# Fitting a nanobody to a Knr4/Smi1-like protein

How does a binder cover greasy side chains without stranding the charges beside them? The site on this bacterial Knr4/Smi1-like domain-containing protein mixes hydrophobic residues with carboxylates, which need water or polar partners.

Target sequence: MLSSKVIEFCQGKGWWHENVPKEYEEALKKLNIDLQSDFAQFYLHADDGPTFYSRHQEIYQICWVMENTVYLEDMTVAQLTLGLPEAYIPLDSFEGEGGFFYNRQTGEVVLVELGESIELFLNGESRPEWPDFNTFLEWYFELKEEKAI

Starting nanobody (VHH): EVQLVESGGGVVQPGRSLRLSCAASGFAFKYYIMHWVRQAPGKGLEWIGNIILGDITDYNPSLKSLVTISRDDSTNTLYLQMNSLRAEDTAIYYCARHGFGISSSGHVLDRLDSWGKGTLVTVSS

In silico complex, binder last:
Amino acid sequence: MLSSKVIEFCQGKGWWHENVPKEYEEALKKLNIDLQSDFAQFYLHADDGPTFYSRHQEIYQICWVMENTVYLEDMTVAQLTLGLPEAYIPLDSFEGEGGFFYNRQTGEVVLVELGESIELFLNGESRPEWPDFNTFLEWYFELKEEKAI
Amino acid sequence: EVQLVESGGGVVQPGRSLRLSCAASGFAFKYYIMHWVRQAPGKGLEWIGNIILGDITDYNPSLKSLVTISRDDSTNTLYLQMNSLRAEDTAIYYCARHGFGISSSGHVLDRLDSWGKGTLVTVSS
């Protein structure tokens, strides 16, 4: 279930749309994404054009890039080049020799950085920083819990 | 700064072989797909082939029997071996880096985000 903090944030930005484009649904199916997942709920409903921007970084609106680019080919290139399992898909353009990847089977998100960091990850010697997509989005959009008074 | 510097070009007789080199710096060379591309005088760009992790290569079918791409990740160097050179192989030869970003087209040349200045090969008797 997509985080209510994320939904409320998107609504406050004017990014949240109740109408789900048929093309976006088809894009997620081509990616083998469970339409019931929090990943799917975010990308079907949240739209601010080709990307979202936070923390001085862009991440894709993945449904838009699936429809308007050759994302599937570039996904395969990234997987082969980096030695990543096919379950990991890119969430951004890998600017600065690092980028976020979502695991379609586990729901985890990982930061992949070239050099020692990726080697440790591939050897099983590091853990994904975000165990699920909600945790990643709450971090990415800087959605902190306020303490009760 | 990403830098790609080709070398080994020059004038060569038909039927001879030539090896071009591309010195890479400013990026983690071993993690990138690298390409060779050429441009004959008055012609468009022609993709020659690429090489990826594990030394897996893919070639333009029309050039496949004439060329071999290799890499040395310990020296950040890409190589193009060309055999049985012909006059039509006269061109500027570029090395190029395959970016991780996405492209709006399926054309391989649109994915190349950094290019060398090229090295001229002239096949002439």

Numbering is sequential along each chain and follows no antibody scheme. All structures and binding changes here are computed, not measured. Each step mutates the binder and is compared with the current lead, the best design so far.

## CDR3 and the hydrophobic surface

Step 1. For the G101→L variant, predicted affinity declines sharply. Glycine only grazes target Y60, D74 and S93, and with leucine the complex cannot be modelled reliably. The loop may need glycine's small size or flexibility.

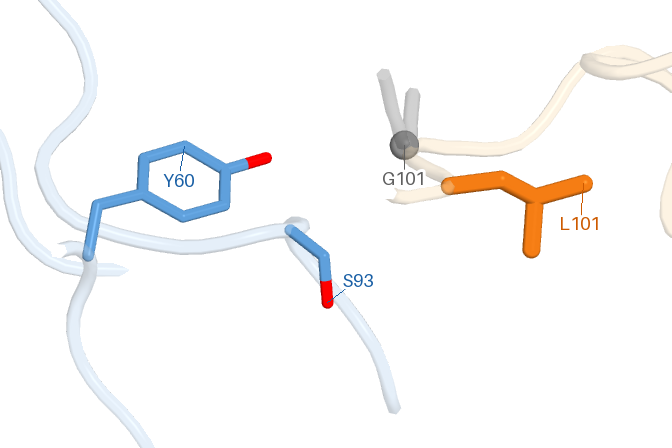
G101→L near target Y60 and S93, with the old side chain gray, the new one orange and target residues blue. Each close-up shows one of several predicted models, with close polar atoms joined by dashes; a bond that most other predictions lack is treated as absent in the text.

Step 2. In the computational screen, F100→L with G106→W is predicted to weaken binding. F100 rests against target A78, T81, L82 and F94, while G106 skims target V70 and E73. No dependable binding geometry emerges, and neither mutation can be blamed alone.

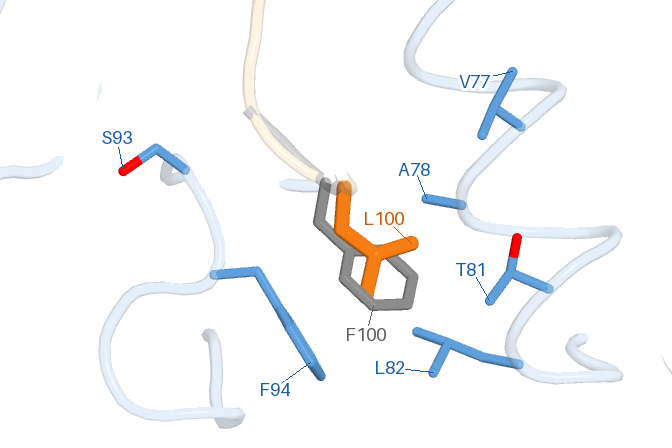
F100→L among target A78, T81, L82 and F94.

Step 3. The short version for F100→Y: little predicted change. Tyrosine covers the same target residues as phenylalanine, suggesting that the ring does the work and the hydroxyl adds little. F100 stays.

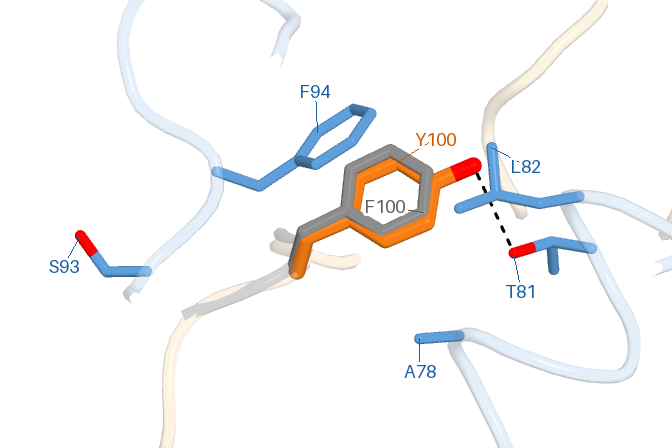
F100→Y beside target A78, T81, L82 and F94.

Step 4. I102→V, placed in the current lead, shifts predicted binding favorably. Isoleucine meets target Y60, V65, T69, Y71 and D74; valine keeps all but D74. One carbon smaller and still branched, it may fit more comfortably. V102 is carried forward.

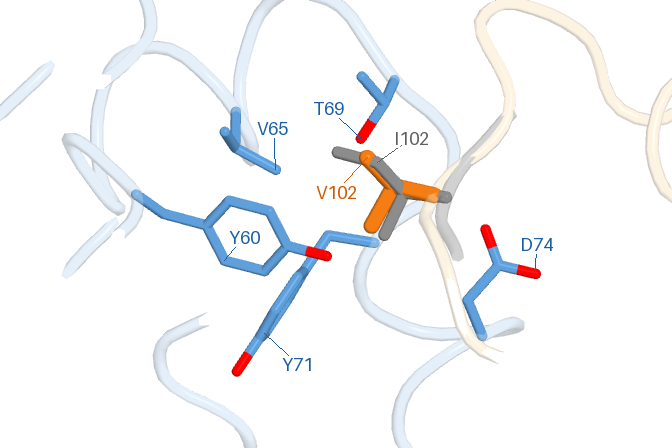
I102→V among target Y60, V65, T69, Y71 and D74.

## CDR1 and the target's carboxylates

Step 5. Introducing Y32→W greatly lowers predicted affinity. Tyrosine hydrogen-bonds to target E97 and lies against both E97 and L114, whereas the variant cannot be placed with confidence. Tryptophan lacks the hydroxyl and may be too bulky here.

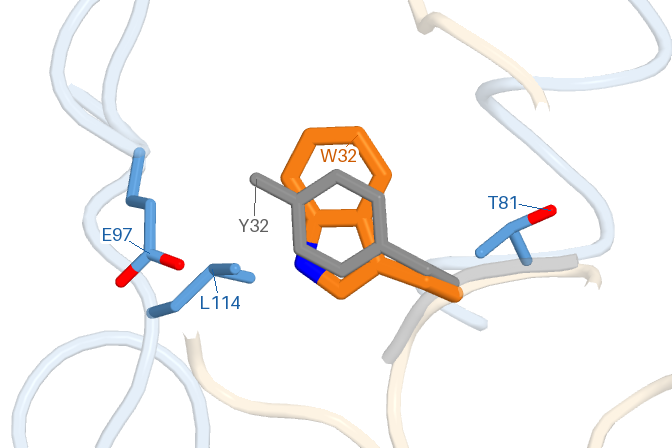
Y32→W near target T81, E97 and L114.

Step 6. For the Y31→L variant, computed affinity falls steeply. Y31 covers target L114 and I118 and hydrogen-bonds to E119. The leucine complex is too uncertain to read, but a shorter, nonaromatic side chain probably cannot span this patch.

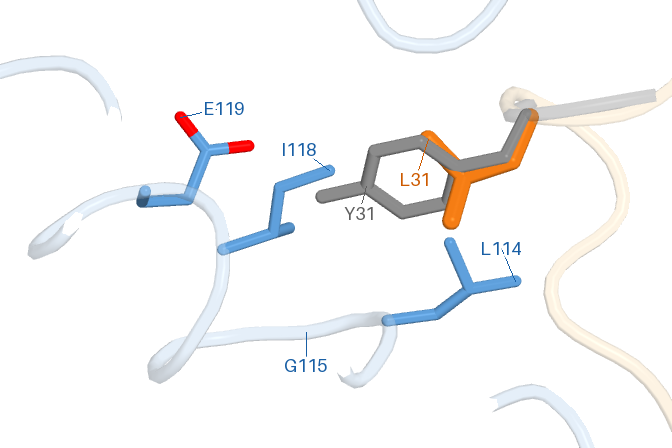
Y31→L, overlaid on the earlier design's pose, with target L114, I118 and E119.

Step 7. F27→V with R111→L is predicted to weaken binding greatly. F27 hardly reaches target E97, while R111 forms salt bridges with target E73 and D74. The variant yields no trustworthy structure. Losing the positive charge is a plausible cause, although the pair does not isolate it.

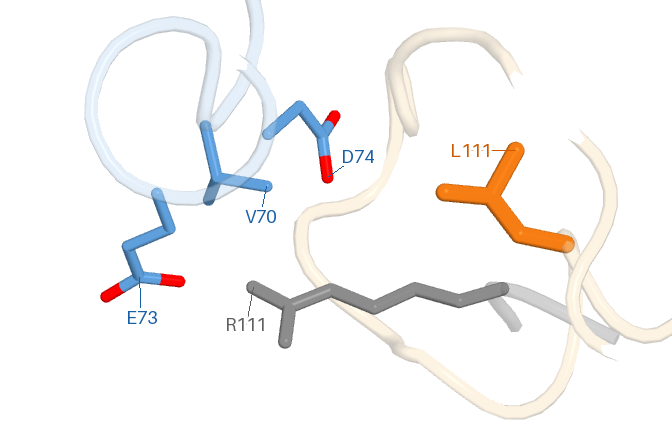
R111→L near target V70, E73 and D74.

Step 8. The short version for Y32→H: much worse predicted binding. Histidine merely brushes target T81, E97 and L114, and the hydrogen bond to E97 disappears. New packing of binder Y31 against target L82, and binder V102 against target D74, does not compensate. With both larger and smaller rings faring poorly, tyrosine's reach and hydroxyl appear to matter.

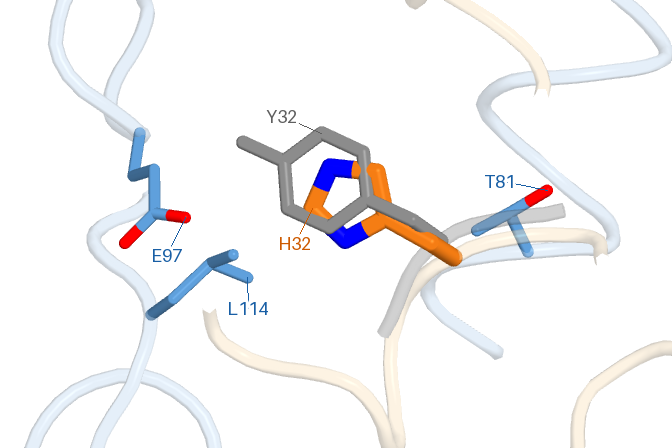
Y32→H beside target T81, E97 and L114.

## The CDR1 patch and neighboring loops

Step 9. Y31→W and L53→R, placed together in the current lead, shift modelled binding favorably. Tryptophan gives up the hydrogen bond to target E119 but spreads across L82, L114, I118, E119 and L122. Binder position 53 trades a faint contact with target L80 for equally faint ones with T81, L82 and G83. Broader hydrophobic burial may explain the gain, but credit belongs to the pair, and both are kept.

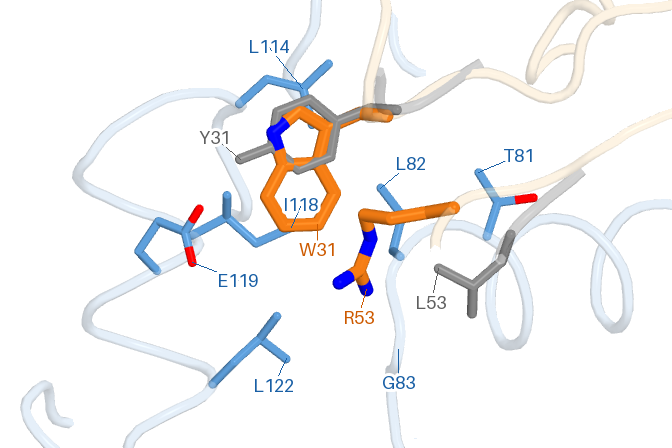
Y31→W and L53→R with target T81, L82, L114, I118, E119 and L122.

Step 10. Introducing H98→D and S104→A into CDR3 decreases expected affinity. Position 98 loses its light touch on target V77, while position 104 adds V70 to its glancing contacts with target N68 and T69. Binder R111 also loses its salt bridge to target E73. An extra carboxylate may be unwelcome near this acidic surface, though the mutations' effects cannot be separated.

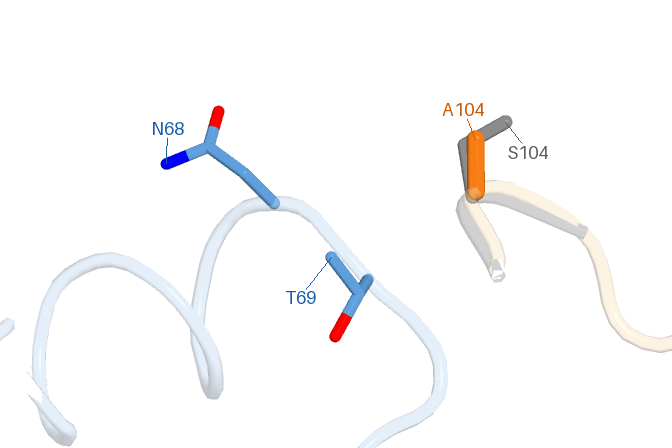
S104→A near target N68 and T69.

Step 11. For the W31→F variant, predicted affinity drops sharply. Phenylalanine holds target L114 and I118 but lets go of L82, E119 and L122. A new salt bridge from binder R53 to target E119 does not rescue it. Like leucine, phenylalanine offers neither tryptophan's breadth nor tyrosine's hydrogen bond, which may explain both losses.

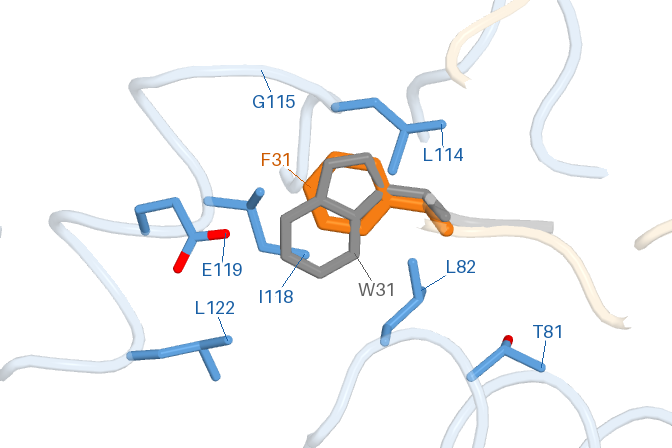
W31→F among target L82, L114, I118, E119 and L122.

## Along the CDR3 loop

Step 12. In the screen, G101→Y with G106→Y is predicted to weaken binding. Y101 only skims target D74 and S93, losing glycine's slight contact with Y60. Y106 settles against target V70, which glycine barely reaches, but the bridge from binder R111 to target E73 breaks. The added bulk may distort the loop.

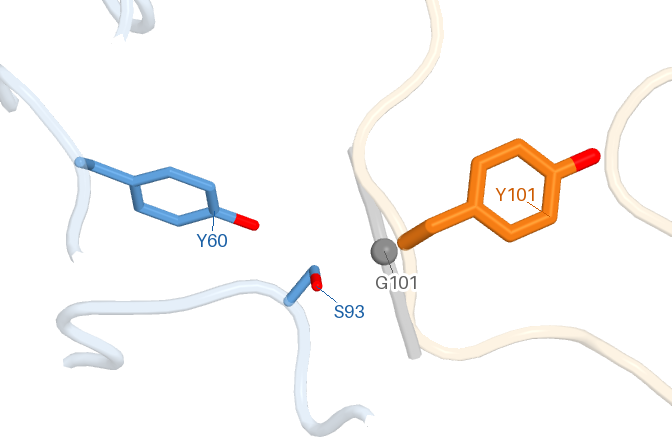
G101→Y near target Y60 and S93.

Step 13. The short version for G106→P: binding is expected to stay about the same. Proline, like glycine, just grazes target V70 and E73, so the loop seems to tolerate stiffening here without benefiting. G106 stays.

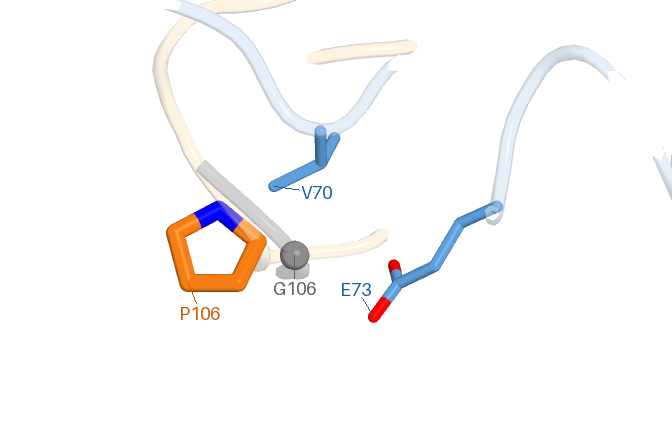
G106→P beside target V70 and E73.

Step 14. V102→F, placed in the current lead, shifts predicted binding very unfavorably. In this lead, valine nestles among target Y60, V65, T69, Y71 and D74; phenylalanine retains only Y60. The ring is probably too large, consistent with the preference for valine over isoleucine.

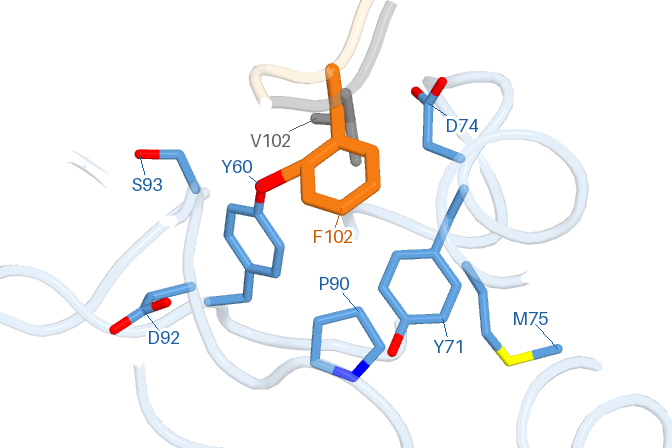
V102→F with target Y60, Y71, D74 and nearby residues.

## CDR1 beside target T81

Step 15. Introducing I33→L increases predicted affinity. Isoleucine presses against target T81, whereas leucine only brushes V77 and T81, so the contacts do not explain the gain. L33 is kept.

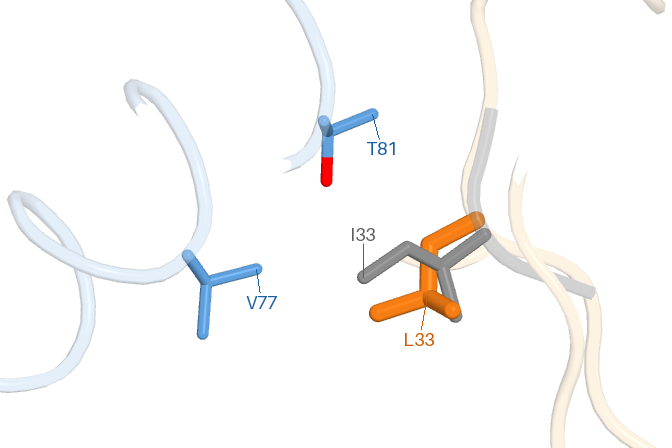
I33→L near target V77 and T81.

## The whole interface

The best design of the series combines Y31→W, I33→L, L53→R and I102→V. It is predicted to bind far better than the start, with a confidently modelled interface.

Final sequence: EVQLVESGGGVVQPGRSLRLSCAASGFAFKWYLMHWVRQAPGKGLEWIGNIIRGDITDYNPSLKSLVTISRDDSTNTLYLQMNSLRAEDTAIYYCARHGFGVSSSGHVLDRLDSWGKGTLVTVSS

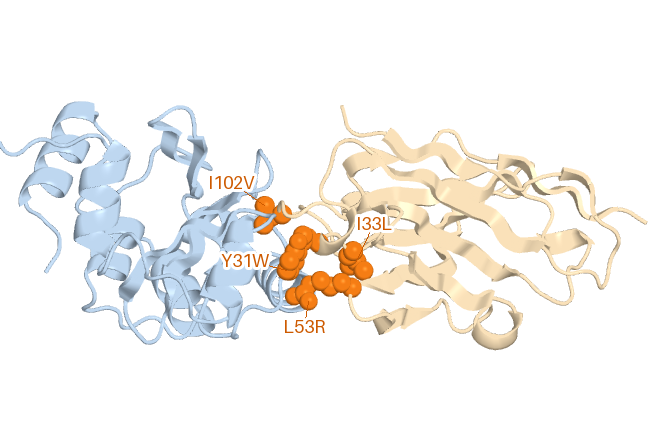
The final complex, with the target pale blue, the binder pale orange and side chains that differ from the start as orange spheres.

In the binder's CDR1, the predictions favor a broad tryptophan at 31 over the target patch around L114 and I118, tyrosine at 32 to hydrogen-bond with target E97, and leucine at 33. In CDR2, R53 hydrogen-bonds to the backbone of target L82 in the final model, though its separate value is untested.

In CDR3, they favor phenylalanine or tyrosine at 100, a small branched hydrophobe at 102 and, probably, arginine at 111 facing target E73 and D74. Binder A28, K30 and S103, never varied, supply further polar links.

The predictions argue against bulk at binder positions 101 and 102, leucine or phenylalanine at 31, and histidine or tryptophan at 32. Overall, they favor hydrophobic side chains sized to each patch, with polar partners preserved for the target's carboxylates.